Side chains at the edge of a sheet: a minibinder for a keto acid dehydrogenase E2 subunit

The target, from the Blastopirellula branched-chain alpha-keto acid dehydrogenase subunit E2: MSEVRQVPLILPDLGLEDSTLRASMWLVSKGKSVYQGDRLLEVFAGEVTFDVVAPATGILTTKMVDEDDRIEVGQMLGSIVASDERN

The starting binder, 84 residues long: DQLVEIRLRVRASRRIENRGRVKREATRRVRRFARRFPIIKGVSVEVGENSVQVRLRIRVSPDSGEEVRYILLRIRDIVLEVLQ

Structure prediction before any mutation:
């Protein structure tokens, strides 16, 4: 059965609780193919910037935050429809 | 575990004049510090006109947050000392 699954993009905990976290910039357009580990969203944490990466290979189908939005650890930022293709 | 790329920007109070020296010294001191931490998988330093950016590749787990915060604070302090 060739089912695709949704994999959530979750903001990880890096111990930066004293900083306001903000989405800075999406690095990939909605609807584009991504590979596991690709950089998807740049996040500001005060003087620190880090990237949230693709948790799975697939299509980035949903963006749930806009640039400059305040975000929190554990928040769902978007989703990937994982591709389980076999050649 | 997840490999995360973190970019720490440290702003200088004035224009950085000898960027080559700052890059070499900050790189040396940050890498010496980083050797203490197995979770740090990569370090690089770039120096701009008014800031220093340290790029870190860090393997993080649910228990890494306090260690990561300590690392970032110490690296910021190291860079600030180089900029003095």

The site centers on a target strand running from Val48 to Val53, with Arg39, Glu42 and Glu47 nearby. Beside it lie Ile10, Pro12 and a loop from Asp13 to Asp18. The binder's first strand makes backbone hydrogen bonds with target Glu47, Thr49 and Asp51, while its second helix reaches toward the loop.

All structures here come from modelling, and all effects on binding are predictions from scoring those models, not measurements. Each variant is compared with the parent, the best design up to that point.

We begin with I6M/R7Q/R9N, all in the binder's first strand. Ile6 rests against target Leu14 and Phe50. Arg7 forms salt bridges with target Glu42 and Asp51 and lies along Thr49, and Arg9 bonds through its backbone to target Glu47. The variant is inferior by the score, and the model cannot place it with confidence. Losing the Arg7 salt bridges is a plausible cause, although the three substitutions cannot be separated.

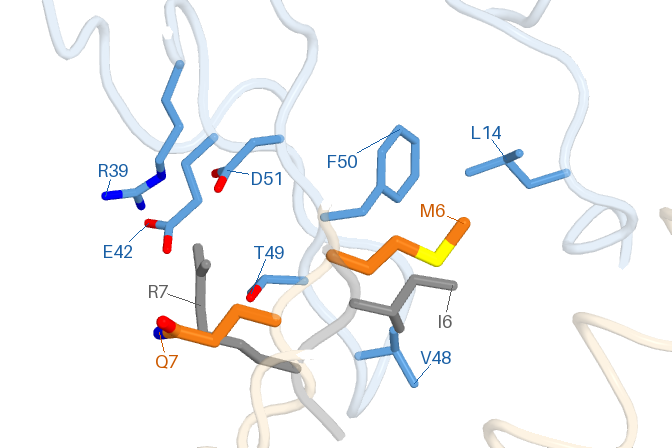
R7Q and I6M near target Leu14, Glu42, Phe50 and Asp51, with old side chains in gray, new ones in orange and target residues in blue. In every panel, a dashed line is a polar contact in that particular model; a bond that most other predictions lack is treated as absent in the text.

R69L replaces an arginine in the second helix that pairs with target Asp18. This is expected to reduce affinity, and no reliable binding arrangement emerges. Leucine suits a helix but has no charge to offer an aspartate, so the result suggests that this salt bridge helps anchor the helix to the loop.

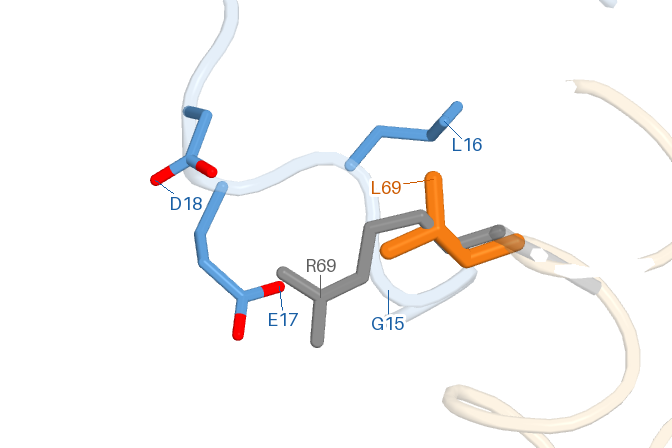
R69L beside the target loop from Gly15 to Asp18.

In E5R/L8K/R76P, binder Glu5 starts out backbone-bonded to target Asp51 and close to its like charge. Leu8 grazes target Glu47 and Val48, and Arg76 forms a salt bridge with Glu47. The score is essentially unchanged, and the parent stays. Arg5 keeps the backbone bond but meets another like charge, target Arg39. Lys8 settles against Glu47 and Val48, while Pro76 has no lasting contact. Elsewhere, binder Arg11 pairs with Glu47 and Gln2 reaches target Val53, so gains and losses may cancel.

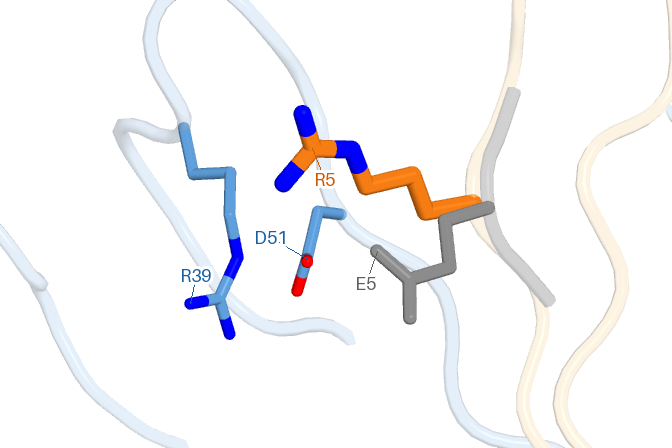
E5R with target Arg39 and Asp51.

R7M changes only the binder arginine that bridges target Glu42 and Asp51, near Arg39. The modelled interaction gets weaker, and the binder's placement becomes uncertain. Methionine retains a long, flexible chain and the same backbone hydrogen-bonding groups, so the likely loss is the charged tip. Its attraction to the acids apparently outweighs any repulsion from Arg39.

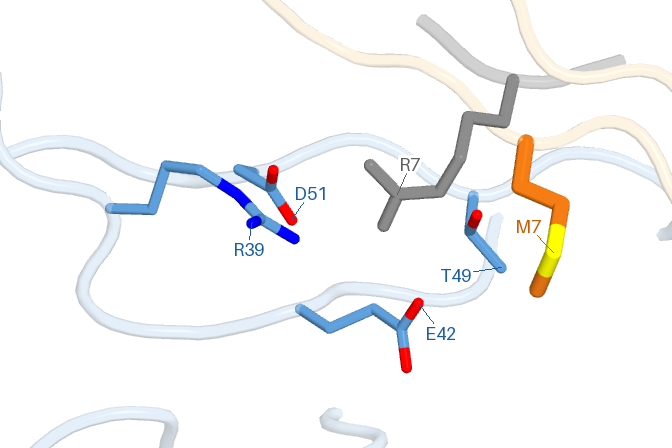
R7M among target Arg39, Glu42, Thr49 and Asp51.

I6V removes one carbon from the binder side chain touching target Leu14 and Phe50. The substitution is expected to help, and it enters the parent. Val6 keeps Phe50 but no longer reaches Leu14, and binder Arg69 now lies against target Gly15. Valine preserves the beta branching that favors a strand, and its smaller size may let the partners settle together more comfortably.

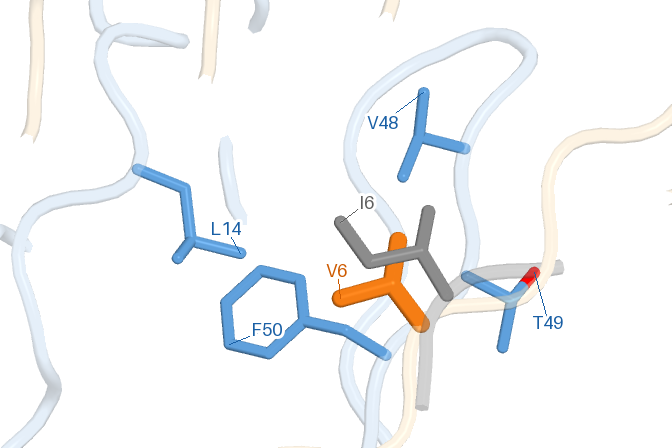
I6V near target Leu14, Val48, Thr49 and Phe50.

V6A/L8A/R69I alters binder residues that contact target Phe50, Glu47, and Gly15 and Asp18, respectively. The predicted loss is large, with no dependable model of the complex. The alanines shed hydrophobic surface and favor a strand less, while isoleucine removes the charge whose loss already appeared costly in R69L. Any of these may contribute.

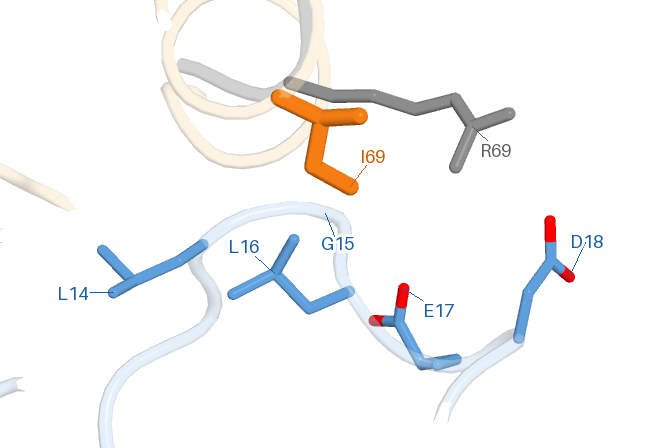
R69I near target Leu14 through Asp18, with the variant laid onto the earlier design's pose.

E5F returns to binder Glu5, which in the current parent forms a salt bridge with target Arg39 while still sitting near Asp51. The modelled interaction gets stronger, and Phe5 is carried forward. Its ring lies against target Arg39 and Val53, the backbone bond to Asp51 survives, and binder Val4 gains contact with target Leu14. With opposite charges nearby, either glutamate or arginine at this position faces some repulsion. A neutral ring probably avoids that conflict while covering more surface.

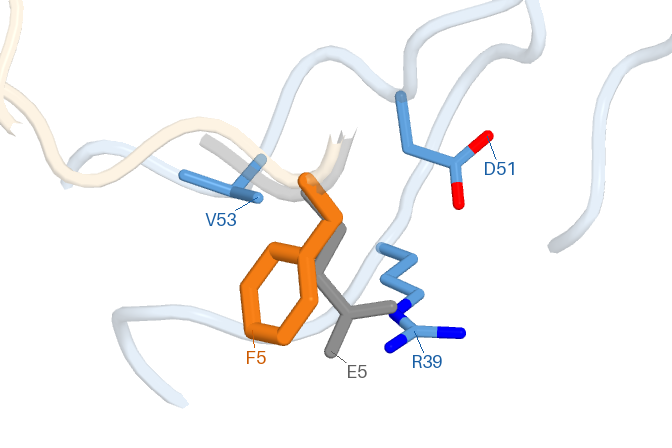
E5F with target Arg39, Asp51 and Val53.

I58M changes a residue in the binder's third strand that has no persistent contact with the target. Predicted affinity stays about level, and the substitution is not kept. Met58 also stays clear of the target, and although binder Gln2 now touches target Pro12, that brings no evident advantage.

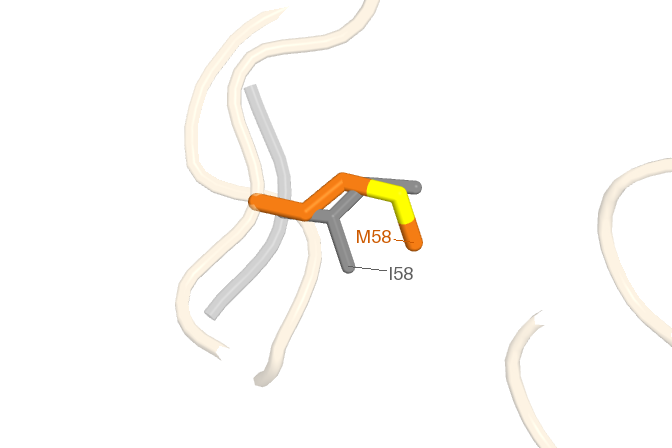
I58M, with no target residue close enough to be drawn.

R28E/V68A/L72F involves both binder helices. Arg28 is away from the interface, Val68 touches target Leu14, and Leu72 touches target Val48. The variant is superior by the score and becomes the parent. Ala68 keeps the Leu14 contact, and Phe72 lies against target Leu14 and Leu16 instead of Val48. Glu28 remains out of contact, and binder Val4 lets go of Leu14. A small side chain one helical turn from a large ring may fit the loop's leucines well, but no substitution can claim the credit alone.

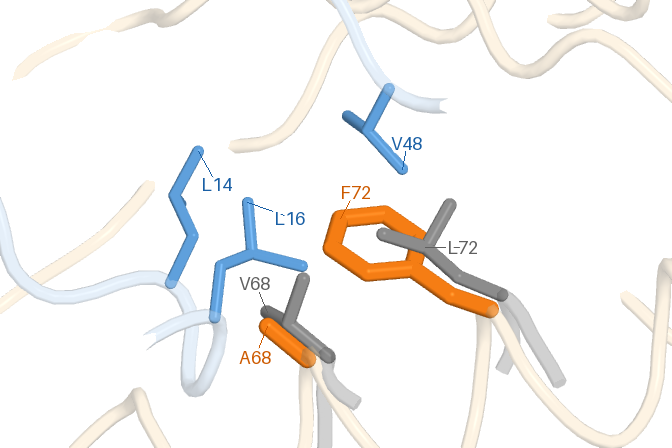
L72F and V68A near target Leu14, Leu16 and Val48.

A68T/R69A/F72R changes the helix face on which Ala68 and Phe72 meet those target leucines and Arg69 meets Gly15 and Asp18. It is expected to hurt badly, and the model finds no convincing way to seat the binder. The variant removes the charge from beside Asp18 and introduces one at a hydrophobic patch, a likely mismatch in both places.

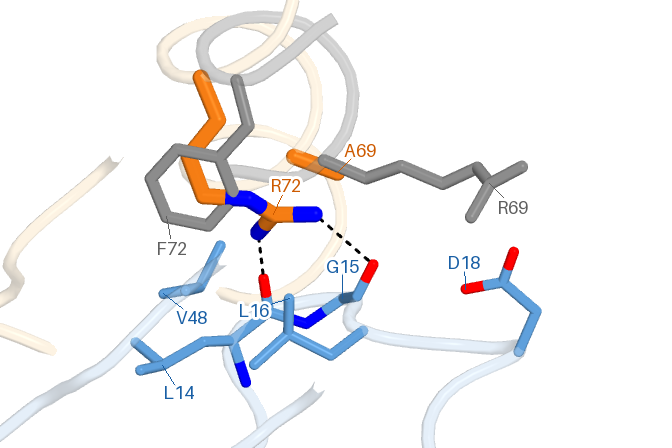
F72R and R69A near target Leu14, Gly15, Leu16, Asp18 and Val48.

In R7K/S64R/A68R, the original binder residues are Arg7, bridging target Glu42 and Asp51; Ser64, just brushing target Asp13; and Ala68, against target Leu14. Affinity is expected to fall sharply. Lys7 holds Glu42 and Thr49 but loses Asp51, and Arg64 makes no stable contact. Arg68 touches Leu14 and hydrogen-bonds to the backbone of Asp13 and Leu14, yet binder Phe72 loses Leu14, Arg69 loses Gly15, and Arg11 loses its salt bridge to Glu47. Lysine may be a poor stand-in for arginine's broad, forked tip, and the bulk at position 68 may displace the helix.

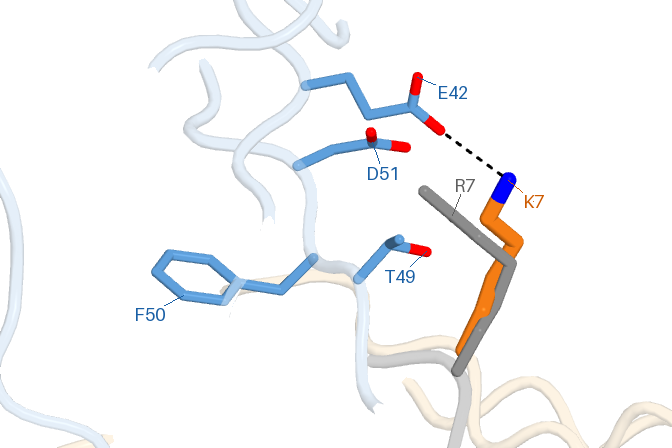
R7K with target Glu42, Thr49, Phe50 and Asp51.

R14G removes the side chain of the binder's Arg14, a loop residue that does not regularly touch the target. There is no appreciable predicted change, so the parent stands. Glycine makes no contact either, as fits a position outside the interface.

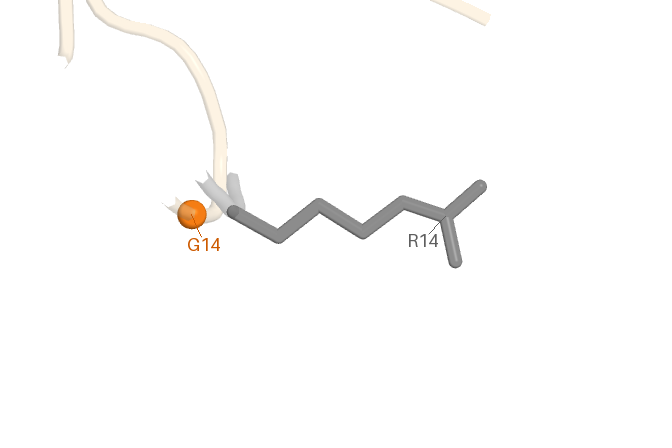
R14G, with no target residue near enough to appear.

Q2M/V4W/F72M alters binder Gln2, which lightly skims target Ile10, Pro12, Val52 and Val53; Val4, which touches target Phe50; and Phe72, which covers target Leu14 and Leu16. The variant is far inferior by the score, and its position on the target is unresolved. Tryptophan may be too bulky beside Phe50, and methionine may cover the leucines less well than a rigid ring. Hydrophobic character alone does not seem to be enough.

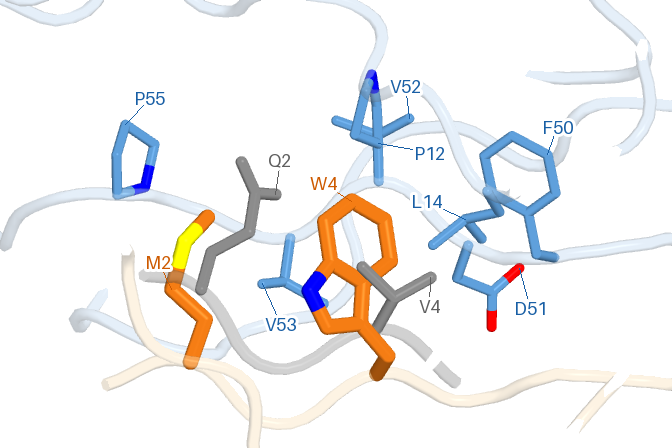
V4W and Q2M near target Pro12, Leu14, Phe50 and Val53.

R11P/E49G/I58M combines changes at binder Arg11, which lies against target Glu47 and forms a salt bridge with it, and at binder Glu49 and Ile58, both clear of the target. The result is a predicted gain, and all three enter the parent. Pro11 still touches Glu47, without the salt bridge. Gly49 and Met58 make no steady contacts, and binder Gln2 meets target Pro12, as it did with I58M alone. Since that earlier variant was neutral, the proline, the glycine or the combination may favor a useful backbone shape. The contacts themselves do not explain the gain.

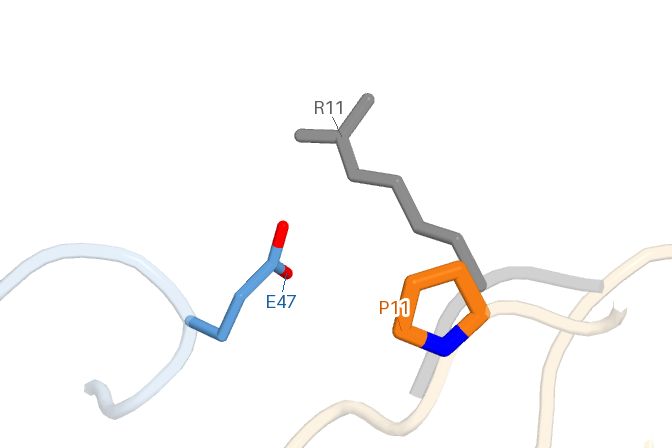
R11P beside target Glu47.

R55Y replaces an arginine in the binder's third strand that has no sustained target contact. The substitution is expected to hurt and is dropped. Tyr55 does not engage the target either, so the contacts offer no explanation.

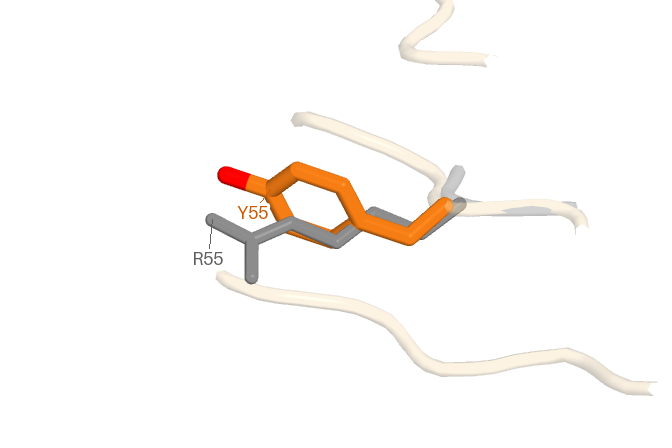
R55Y, with no target residue within drawing range.

L73K/R74T/D77G changes residues in the binder's second helix, none of which makes lasting contact with the target. The modelled interaction is about as strong as before, and the parent is retained. The new residues also remain outside the interface, which probably accounts for the tolerance.

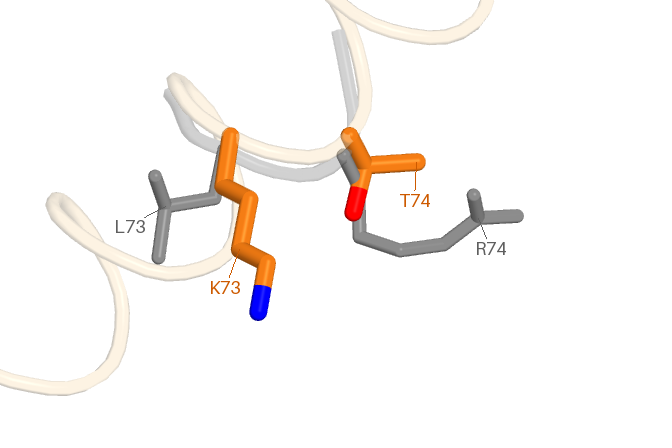
L73K and R74T, with no target residue close enough to be shown.

The best design overall carries E5F/I6V/R11P/R28E/E49G/I58M/V68A/L72F. It is far superior to the start by the score, and its interface is predicted with confidence.

Its sequence: DQLVFVRLRVPASRRIENRGRVKREATERVRRFARRFPIIKGVSVEVGGNSVQVRLRMRVSPDSGEEARYIFLRIRDIVLEVLQ

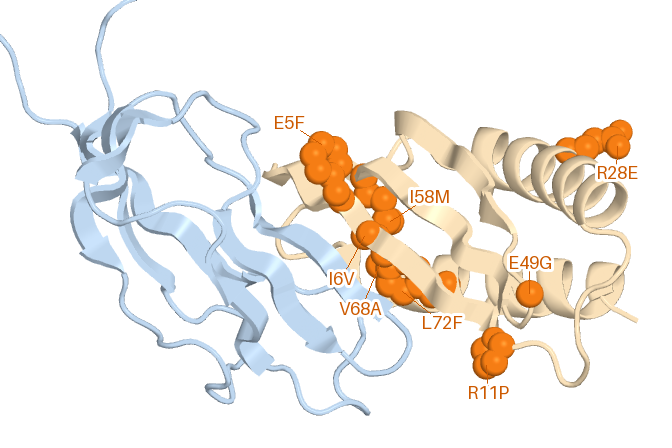
The final complex, with the target in pale blue, the binder in pale orange and side chains that differ from the start as orange spheres.

For this target, the predictions favor a binder strand whose positions 5, 7 and 9 pair through the backbone with target Asp51, Thr49 and Glu47. They favor an aromatic ring at binder position 5 over target Arg39 and Val53, a compact valine at 6 against Phe50, and arginine at 7 between Glu42 and Asp51. In the final model, binder Gln2 and Val4 also meet target Pro12, while Arg9 and Pro11 engage Glu47.

At the target loop, the favored arrangement is arginine at binder position 69 for Asp18 and Gly15, with a hydrophobic surface of Val60, a small Ala68 and an aromatic Phe72 for Leu14 and Leu16. The predictions argue most directly against removing the charge at 7 or 69. On weaker evidence from combined substitutions, they also discourage lysine at 7, great bulk at 4 or 68, and a charge at 72. Positions away from the target often tolerate change, but Arg55 is best left in place.